Q: The target is the Phage-Barnase-EndoU-ColicinE5/D-RelE like nuclease 2 domain-containing protein from Cyanobacteriota.

Target sequence: MLNVVTSVNGVTIRLTEERWSHILEQHPELEGCQTLILATVESPERVLAGGNGQLIAVQSISEGKWLLVVYREIETQDVIEDGFIVTAFFNKRLRYLEGKKQIWP

Starting nanobody, numbered sequentially along the chain: EVQLLESGGGEVQPGGSLRLSCAASGFPVSKYLMSWYRQAPGKQREWVSVITPTGKIGYAESVKGRFTISRDNAKNTLYLQMSSLRAEDTAVYYCAKAYRSEGGYFDYWGQGTLVTVKP

A model of the two together, with the target as the first chain:
């Protein structure tokens, strides 16, 4: 599996084939962007906390266009932390991010 | 129990240097986002610097090139090396540890250490 990166919190984040197929079903414009999605989680411009323990990595693509990657980190008390990408999409307005706590930088 | 104990503050002349330390207990500094913040009298607390578990580092623009964040995992201690200090750097400096609770993200704070740069 080549679809693993390390988040800003040092957590291993996986993009599974099931989640990738789901992303393409909902957002077919992301075809060919798997590497960009993974790179965005690893080296984002910003990360914000979403609801229900989700995190949002943000990367500018062009003027007025951003890639948002939603992922989760699972913390266990005494075990290796793990995580996975939930979804991703392009966005022209960052209203989705209003009111959310920024955790990176 | 999480504890963060800042030290190393003091008075310094403009252009001088100080090294701040944050001794941590109850968690390993190497596994969490660790940050420095500062609060000048009458102003809001502002972010200064961050180091991630993977060693990625960020700085506020106002301190970039003058301040260096680092950590010593064996001593479980976070550092802020400050150089070329200016009067506007006068503030109480806090280290902070990120944590997650009930779906939100929060910070534990130390009690702070005062840095005074004489005019």
């Amino acid at each position: 599996m080549l679809n693993v990166v390390t988040s800003v919190n040092g957590v291993t984040i996986r993009l599974t084939e099931e989640r990738w197929s789901h992303i393409l079903e909902q957002h077919p414009e992301l075809e060919g962007c798997q590497t960009l999605i993974l790179a965005t989680v690893e080296s984002p411009e910003r990360v914000l906390a979403g609801g229900n323990g989700q995190l949002i990595a943000v990367q500018s693509i062009s003027e007025g266009k951003w890639l948002l990657v939603v992922y989760r980190e699972i913390e266990t008390q005494d075990v290796i932390e793990d995580g996975f990408i939930v979804t991703a999409f392009f966005n022209k307005r960052l209203r989705y991010l209003e009111g959310k706590k920024q955790i990176w930088p | 129990e999480v504890q963060l104990l800042e030290s190393g503050g003091g008075e310094v002349q403009p252009g001088g240097s100080l090294r701040l330390s944050c001794a941590a207990s109850g968690f390993p500094v190497s596994k969490y986002l660790m940050s420095w913040y500062r609060q000048a009298p009458g102003k809001q607390r502002e972010w200064v610097s961050v180091i991630t578990p993977t060693g990625k580092i960020g700085y506020a623009e106002s301190v970039k090139g003058r301040f260096t964040i680092s950590r010593d995992n064996a001593k479980n201690t976070l550092y802020l090396q400050m150089s070329s200090l200016r009067a506007e750097d006068t503030a109480v400096y806090y280290c902070a540890k990120a944590y997650r609770s009930e779906g939100g993200y929060f910070d534990y704070w130390g009690q702070g250490t005062l840095v005074t740069v004489k005019p």

A: Every structure and outcome here comes from computation, and none from experiment.

Q: What does G58A, in the binder's CDR2, do?

A: Predicted affinity rises. The starting nanobody has no reliably modelled position on the target, whereas the new Ala58 rests against target Trp104. Its methyl group may supply a small hydrophobic contact while restraining a backbone that glycine leaves flexible. This becomes the best design so far.

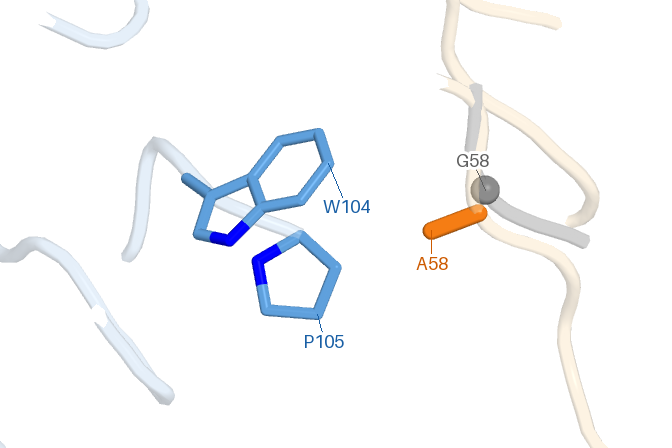
G58A is shown near target Trp104 and Pro105, with the old residue gray, the new one orange and target residues blue. Throughout, dashed lines are the polar contacts of just the one model drawn; the description keeps to bonds found in a majority of the models.

Q: And T52Y, in the same loop?

A: The calculation strongly disfavors it. Binder Thr52 lies against target Trp104, and with tyrosine there is no convincing complex. The ring is probably too bulky for this spot, and threonine stays.

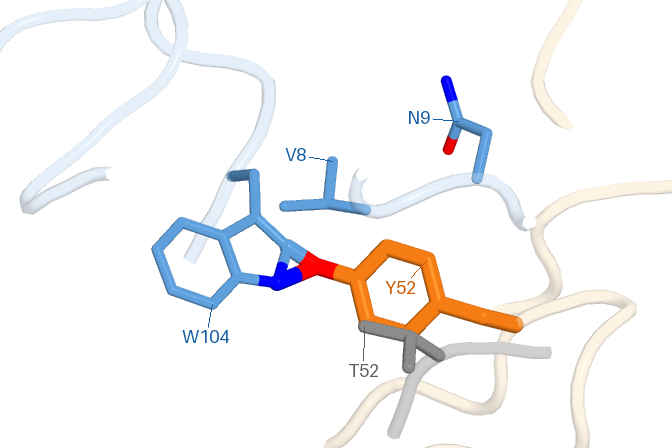
T52Y is shown with target Val8, Asn9 and Trp104.

Q: How does A98T, in CDR3, fare?

A: Computed binding goes up, and the edit joins G58A in the best design so far. Neither residue makes a consistent target contact at this stage, so the contacts do not explain the gain.

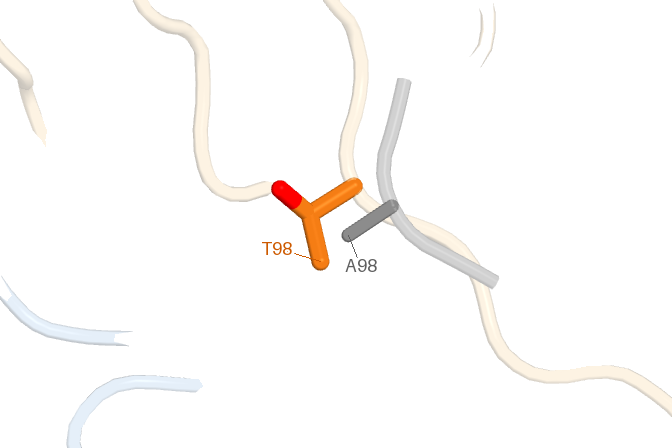
A98T is shown with no target residue near enough to draw.

Q: What about T52Q and I57M in CDR2, with Y105K in CDR3?

A: The combination is predicted to be very damaging and is dropped. Beforehand, binder Thr52 meets target Trp104 and binder Ile57 grazes it. Binder Tyr105 nestles against target Ala49, Leu55 and Ile103 and hydrogen-bonds to Glu73. The edited nanobody cannot be placed reliably, and no single edit can be blamed.

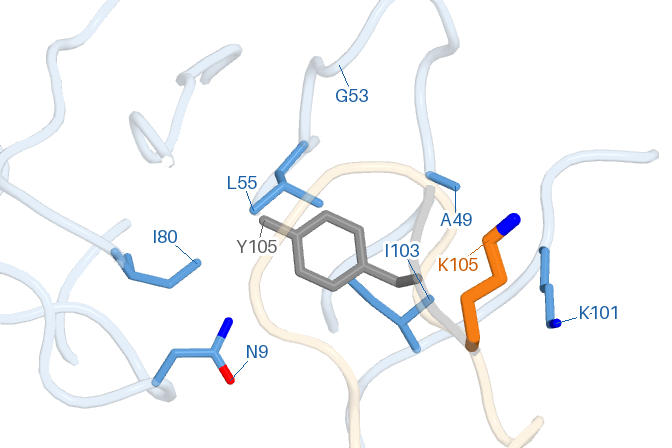
Y105K is shown among target residues including Ala49, Leu55 and Ile103.

Q: Suppose each CDR takes an asparagine, through K31N, K56N and E102N?

A: The modelled interaction gets much weaker, so none is kept. Binder position 31 brushes target Asn9 either way. Binder Lys56 lies along target Trp104, which the shorter asparagine hardly reaches, and position 102 loses its faint contact with target Glu75. Reduced cover of the tryptophan may contribute, though that edit is not isolated.

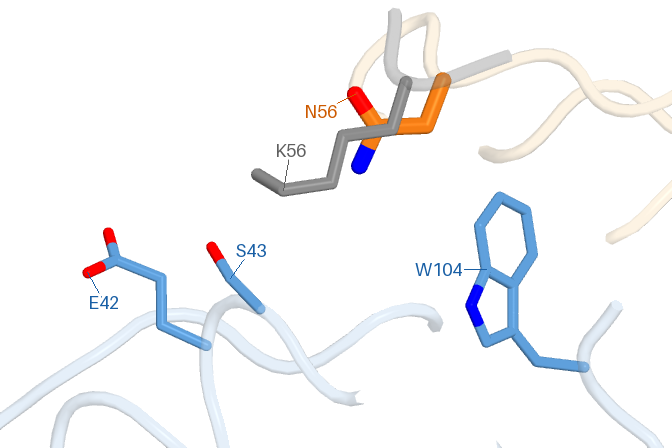
K56N is shown with target Glu42, Ser43 and Trp104.

Q: What happens with P53Q and I57V in CDR2, plus R100E in CDR3?

A: Predicted affinity falls sharply, and the candidate is set aside. Binder Pro53 sits against target Asn9 and Gly10, while Ile57 skims target Trp104. Binder Arg100 forms a salt bridge with target Glu75, hydrogen-bonds to the Glu73 backbone and leans on Ile80. No dependable complex emerges after the edits. Glutamate could be repelled by this acidic patch, but losing the rigid proline may also matter.

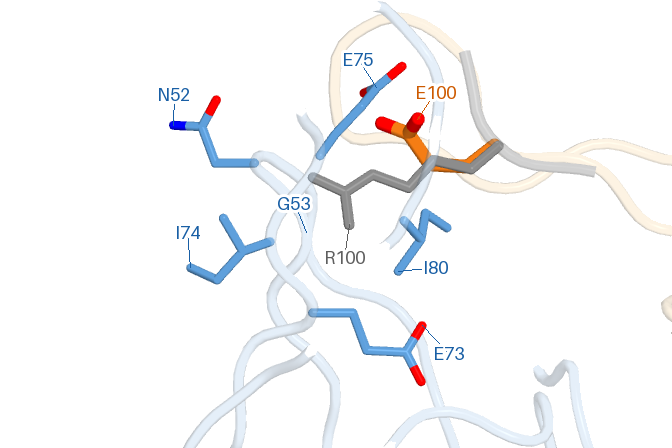
R100E is overlaid on the earlier design's pose, near target Glu73, Glu75 and Ile80.

Q: What does Y105K do alone?

A: Computed binding drops a long way, so tyrosine stays. Lysine trades the tyrosine's contacts for salt bridges with target Glu75 and Asp78, and the nanobody shifts. Binder Trp47 and Val50 leave target Pro105, binder Ala58 moves from target Trp104 to Pro105, and binder Leu33 and Tyr99 meet target Asn9. The new charge pairs apparently cannot make up for the original fit.

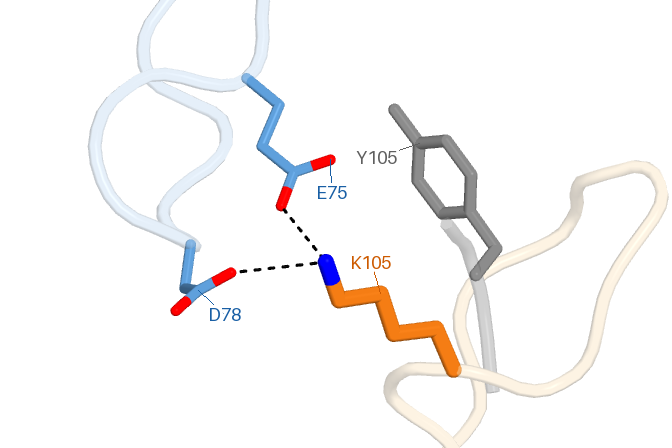
Y105K is shown near target Glu75 and Asp78, with the old binder overlaid on the new pose.

Q: How about T52I in CDR2, with E102I and G103L in CDR3?

A: This candidate is heavily disfavored by the calculation and is not kept. Binder Gly103 shares a backbone hydrogen bond with target Gly53, Thr52 contacts target Trp104, and Glu102 just reaches target Glu75. With the three hydrophobic replacements, the binding arrangement is uncertain. Crowding at position 52 or 103 is one possible cause.

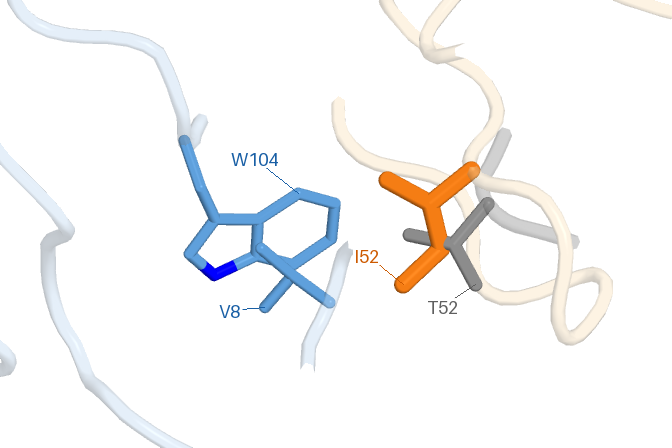
T52I is shown with target Val8 and Trp104.

Q: And F106A, in CDR3?

A: It is predicted to be tolerated, with no clear gain, so Phe106 remains. Either side chain only grazes target Lys101, which suggests the ring adds little to the interface. Binder Tyr105 loses its contact with target Ile103 at no evident cost.

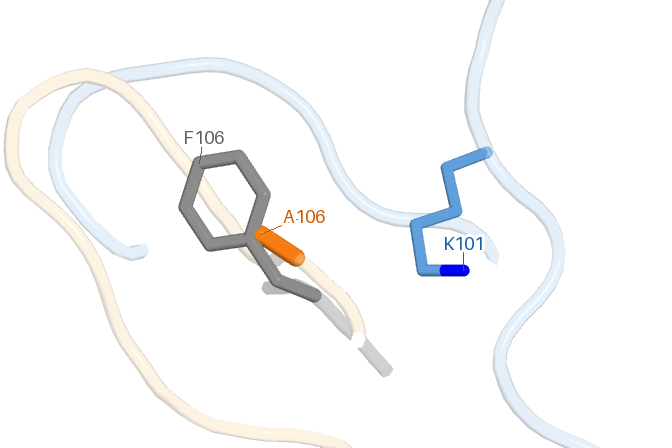
F106A is shown beside target Lys101.

Q: What comes of R100N?

A: The modelled interaction weakens greatly, and arginine is retained. Its contacts with target Glu73, Glu75 and Ile80 give way to a complex with no trustworthy arrangement. Asparagine lacks both the charge and the reach of arginine, and this edit cannot separate the two.

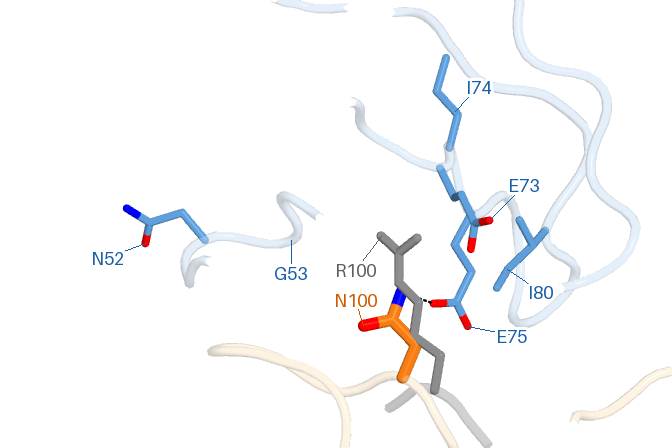
R100N is shown near target Glu73, Glu75 and Ile80.

Q: What if R100L comes with P28T and L33I in CDR1?

A: Predicted affinity is about level, and the best design so far stands. Binder Leu100 gives up arginine's polar bonds but lies against target Ile74 and Glu75. Binder position 33 switches from target Ile103 to Asn9, position 28 has no lasting contact either way, and Tyr105 picks up target Gly53. A positive charge at 100 thus seems dispensable here, perhaps because leucine offers nonpolar packing that asparagine cannot, although the other edits may compensate.

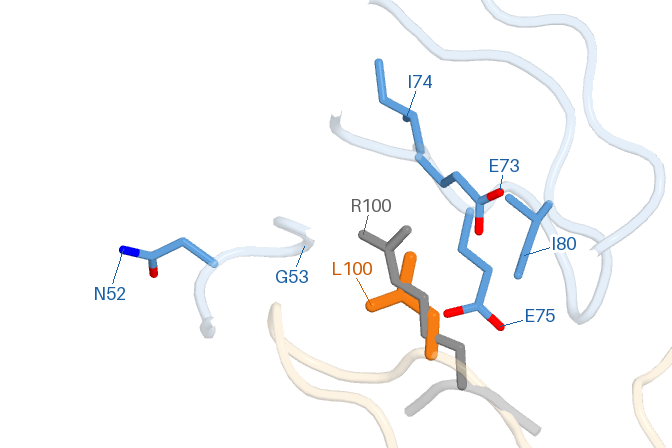
R100L is shown near target Ile74, Glu75 and Ile80.

Q: How do V50T in CDR2 and R100K and G103T in CDR3 fare together?

A: The calculation favors them, and all three enter the best design so far. Binder Thr50 keeps target Trp104 but loses Pro105. Of arginine's partners, binder Lys100 retains only target Ile80, and Thr103 lacks the backbone bond to target Gly53. These are all losses, so the contacts leave the improvement unexplained.

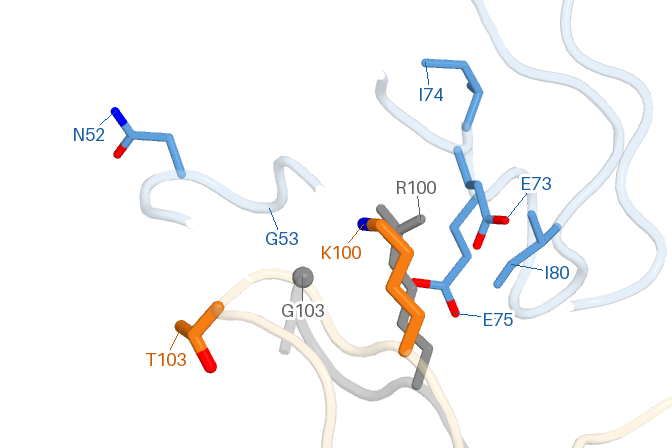
R100K and G103T are shown near target Gly53, Glu75 and Ile80.

Q: What about a different ring in CDR3, with Y105H?

A: Computed binding goes down steeply, and the edit is rejected. With histidine, the nanobody finds no well-defined placement. This smaller, more polar ring probably cannot both cover target Ala49, Leu55 and Ile103 and reach Glu73 as tyrosine does.

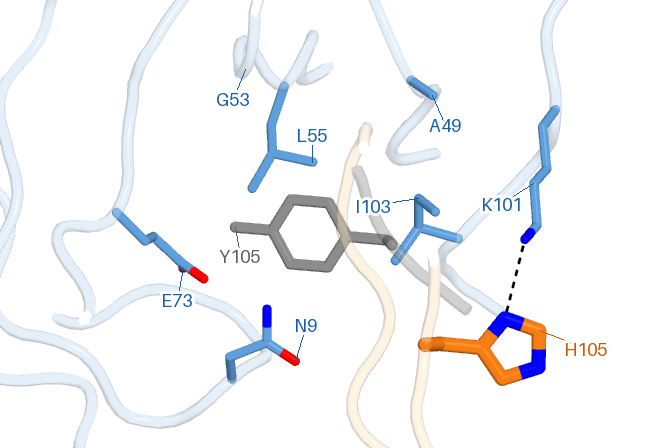
Y105H is shown near target Ala49, Leu55, Glu73 and Ile103.

Q: And the reversions T50V and T103G, together with T52S?

A: The modelled interaction gets stronger, making this the best design so far. Binder Val50 regains target Pro105 alongside Trp104, and Gly103 recovers its backbone bond to target Gly53. Binder Ser52 only brushes target Val8 and Trp104, while binder Leu33 now reaches that tryptophan. Removing threonine's methyl group may let neighbors settle closer, but the credit belongs to the set.

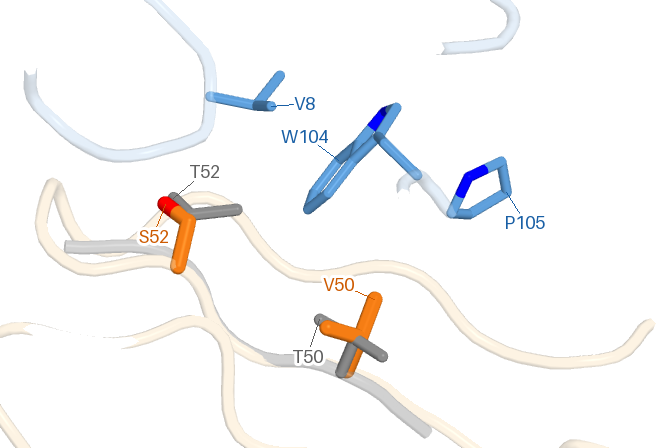
T50V and T52S are shown with target Val8, Trp104 and Pro105.

Q: What do L33I, I57T and K100L do, one in each CDR?

A: Predicted affinity falls, so they are not carried forward. Binder Leu33 touches target Val8, Ile103 and Trp104, whereas isoleucine keeps only Val8, and position 57 loses its light touch on target Trp104. Binder Lys100, which now forms a salt bridge with target Glu75, gives way to a leucine resting on Glu75 and Ile80. New hydrogen bonds from binder Lys56 to target Ser43 and the Glu42 backbone apparently do not offset the losses.

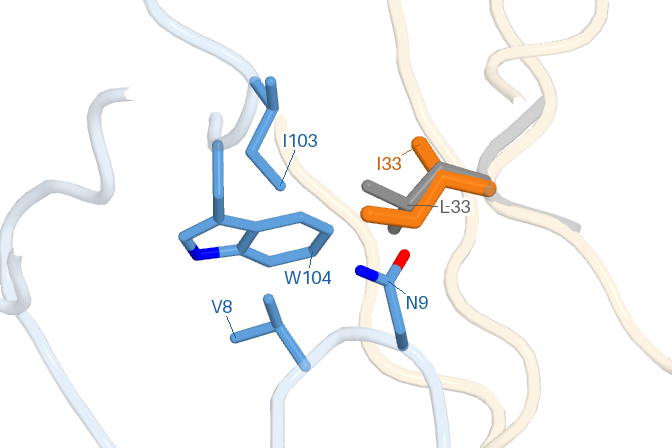
L33I is shown with target Val8, Asn9, Ile103 and Trp104.

Q: How does Y105L compare?

A: It is predicted to be severely damaging, and Tyr105 stays. No reliable complex is found with leucine. It is hydrophobic, but has neither the flat ring that covers the patch around target Leu55 nor a hydroxyl for target Glu73, so hydrophobicity alone seems insufficient.

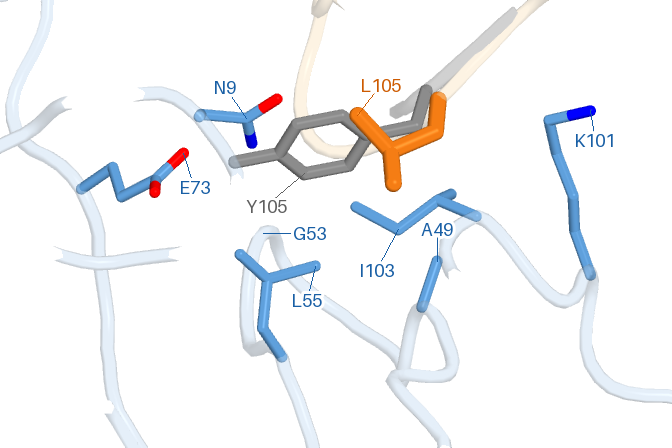
Y105L is overlaid on the earlier design's pose, near target Ala49, Leu55, Glu73 and Ile103.

Q: And L33F, in CDR1?

A: The calculation strongly disfavors it, so leucine is kept. Leucine fits among target Val8, Ile103 and Trp104, while phenylalanine leaves the nanobody's placement unresolved. A larger, rigid ring may not fit that space.

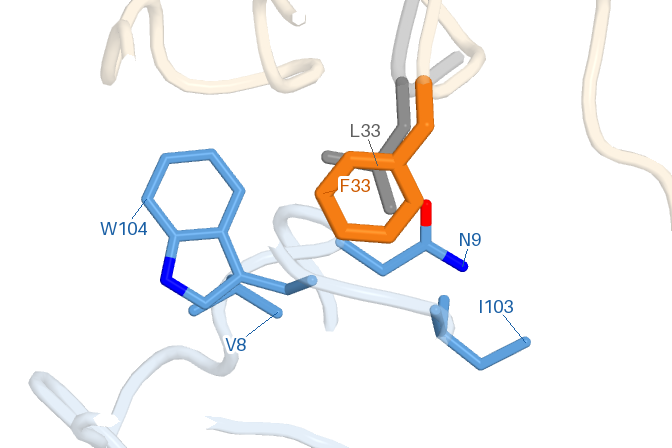
L33F is shown with target Val8, Asn9, Ile103 and Trp104.

Q: What about T54H and K56L in CDR2, combined with Y105L?

A: Computed binding is far lower, and the candidate is discarded. Before the edits, binder Thr54 skims target Thr6 and Gly10, Lys56 lies on target Trp104, and Tyr105 fills its usual site. Afterward there is no credible arrangement. Y105L is damaging alone and could account for this, so little can be said of the other two.

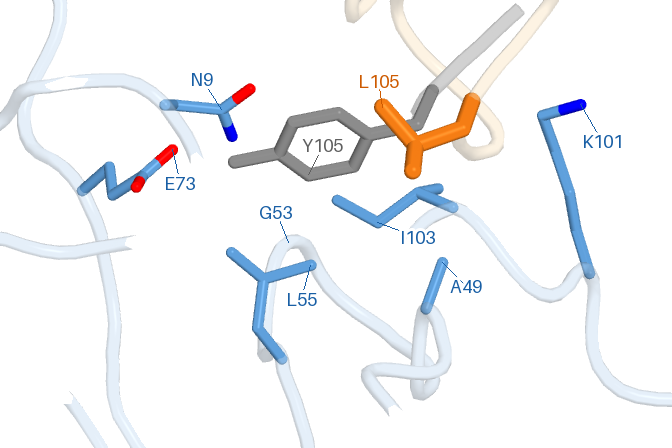
Y105L from this candidate is overlaid on the earlier design's pose, near target Leu55, Glu73 and Ile103.

Q: What happens with L33Q, P53Y and K100N, across the three CDRs?

A: Predicted affinity plunges, and the best design so far is unchanged. The edits replace binder Leu33 at its hydrophobic patch, Pro53 against target Asn9 and Gly10, and the lysine paired with target Glu75. The resulting complex is too uncertain to read. Added polarity, added bulk and shorter reach could each contribute.

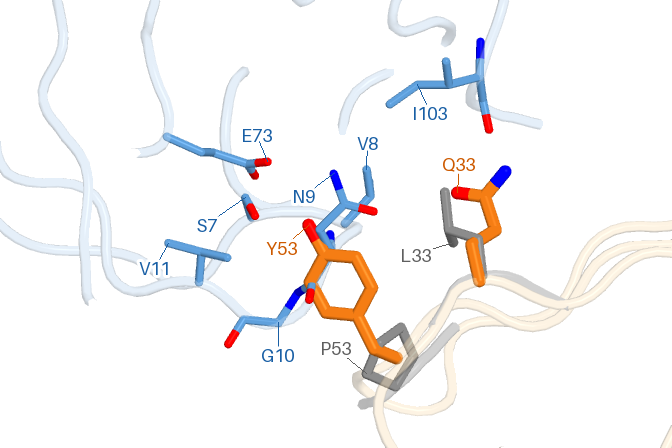
P53Y and L33Q are overlaid on the earlier design's pose, near target Val8, Asn9, Gly10 and Ile103.

Q: Which design is best overall?

A: It is the one carrying T52S, G58A, A98T and R100K. Its computed binding is far better than the starting nanobody's, and its interface is confidently predicted.

Its sequence is: EVQLLESGGGEVQPGGSLRLSCAASGFPVSKYLMSWYRQAPGKQREWVSVISPTGKIAYAESVKGRFTISRDNAKNTLYLQMSSLRAEDTAVYYCAKTYKSEGGYFDYWGQGTLVTVKP

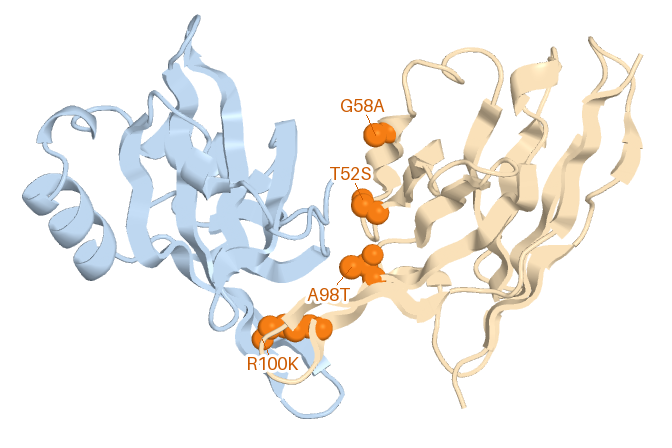
The whole complex is shown with the target pale blue, the binder pale orange and side chains that differ from the start as orange spheres.

Q: What does this target want from a binder?

A: The predictions favor tyrosine at binder position 105, covering target Ala49, Leu55 and Ile103 and hydrogen-bonding to Glu73. They also favor a close fit around target Trp104 and Pro105, supplied by binder Leu33, framework Trp47, Val50, the long chain of Lys56 and the methyl of Ala58, with a small residue such as serine or threonine at 52.

Around that core, binder Pro53 meets target Asn9 and Gly10, Thr98 now rests on target Ile103, and Asp107 pairs with target Lys101. Binder position 100 suits lysine or arginine near target Glu75, though leucine is tolerated in one combination. Binder Gly103 offers a backbone bond to target Gly53, which one favored candidate does without.

The predictions argue against lysine, histidine or leucine at binder position 105, bulky residues at 52, phenylalanine at 33 and asparagine at 100. Glutamate at 100 is also suspect, although it appears only alongside other edits.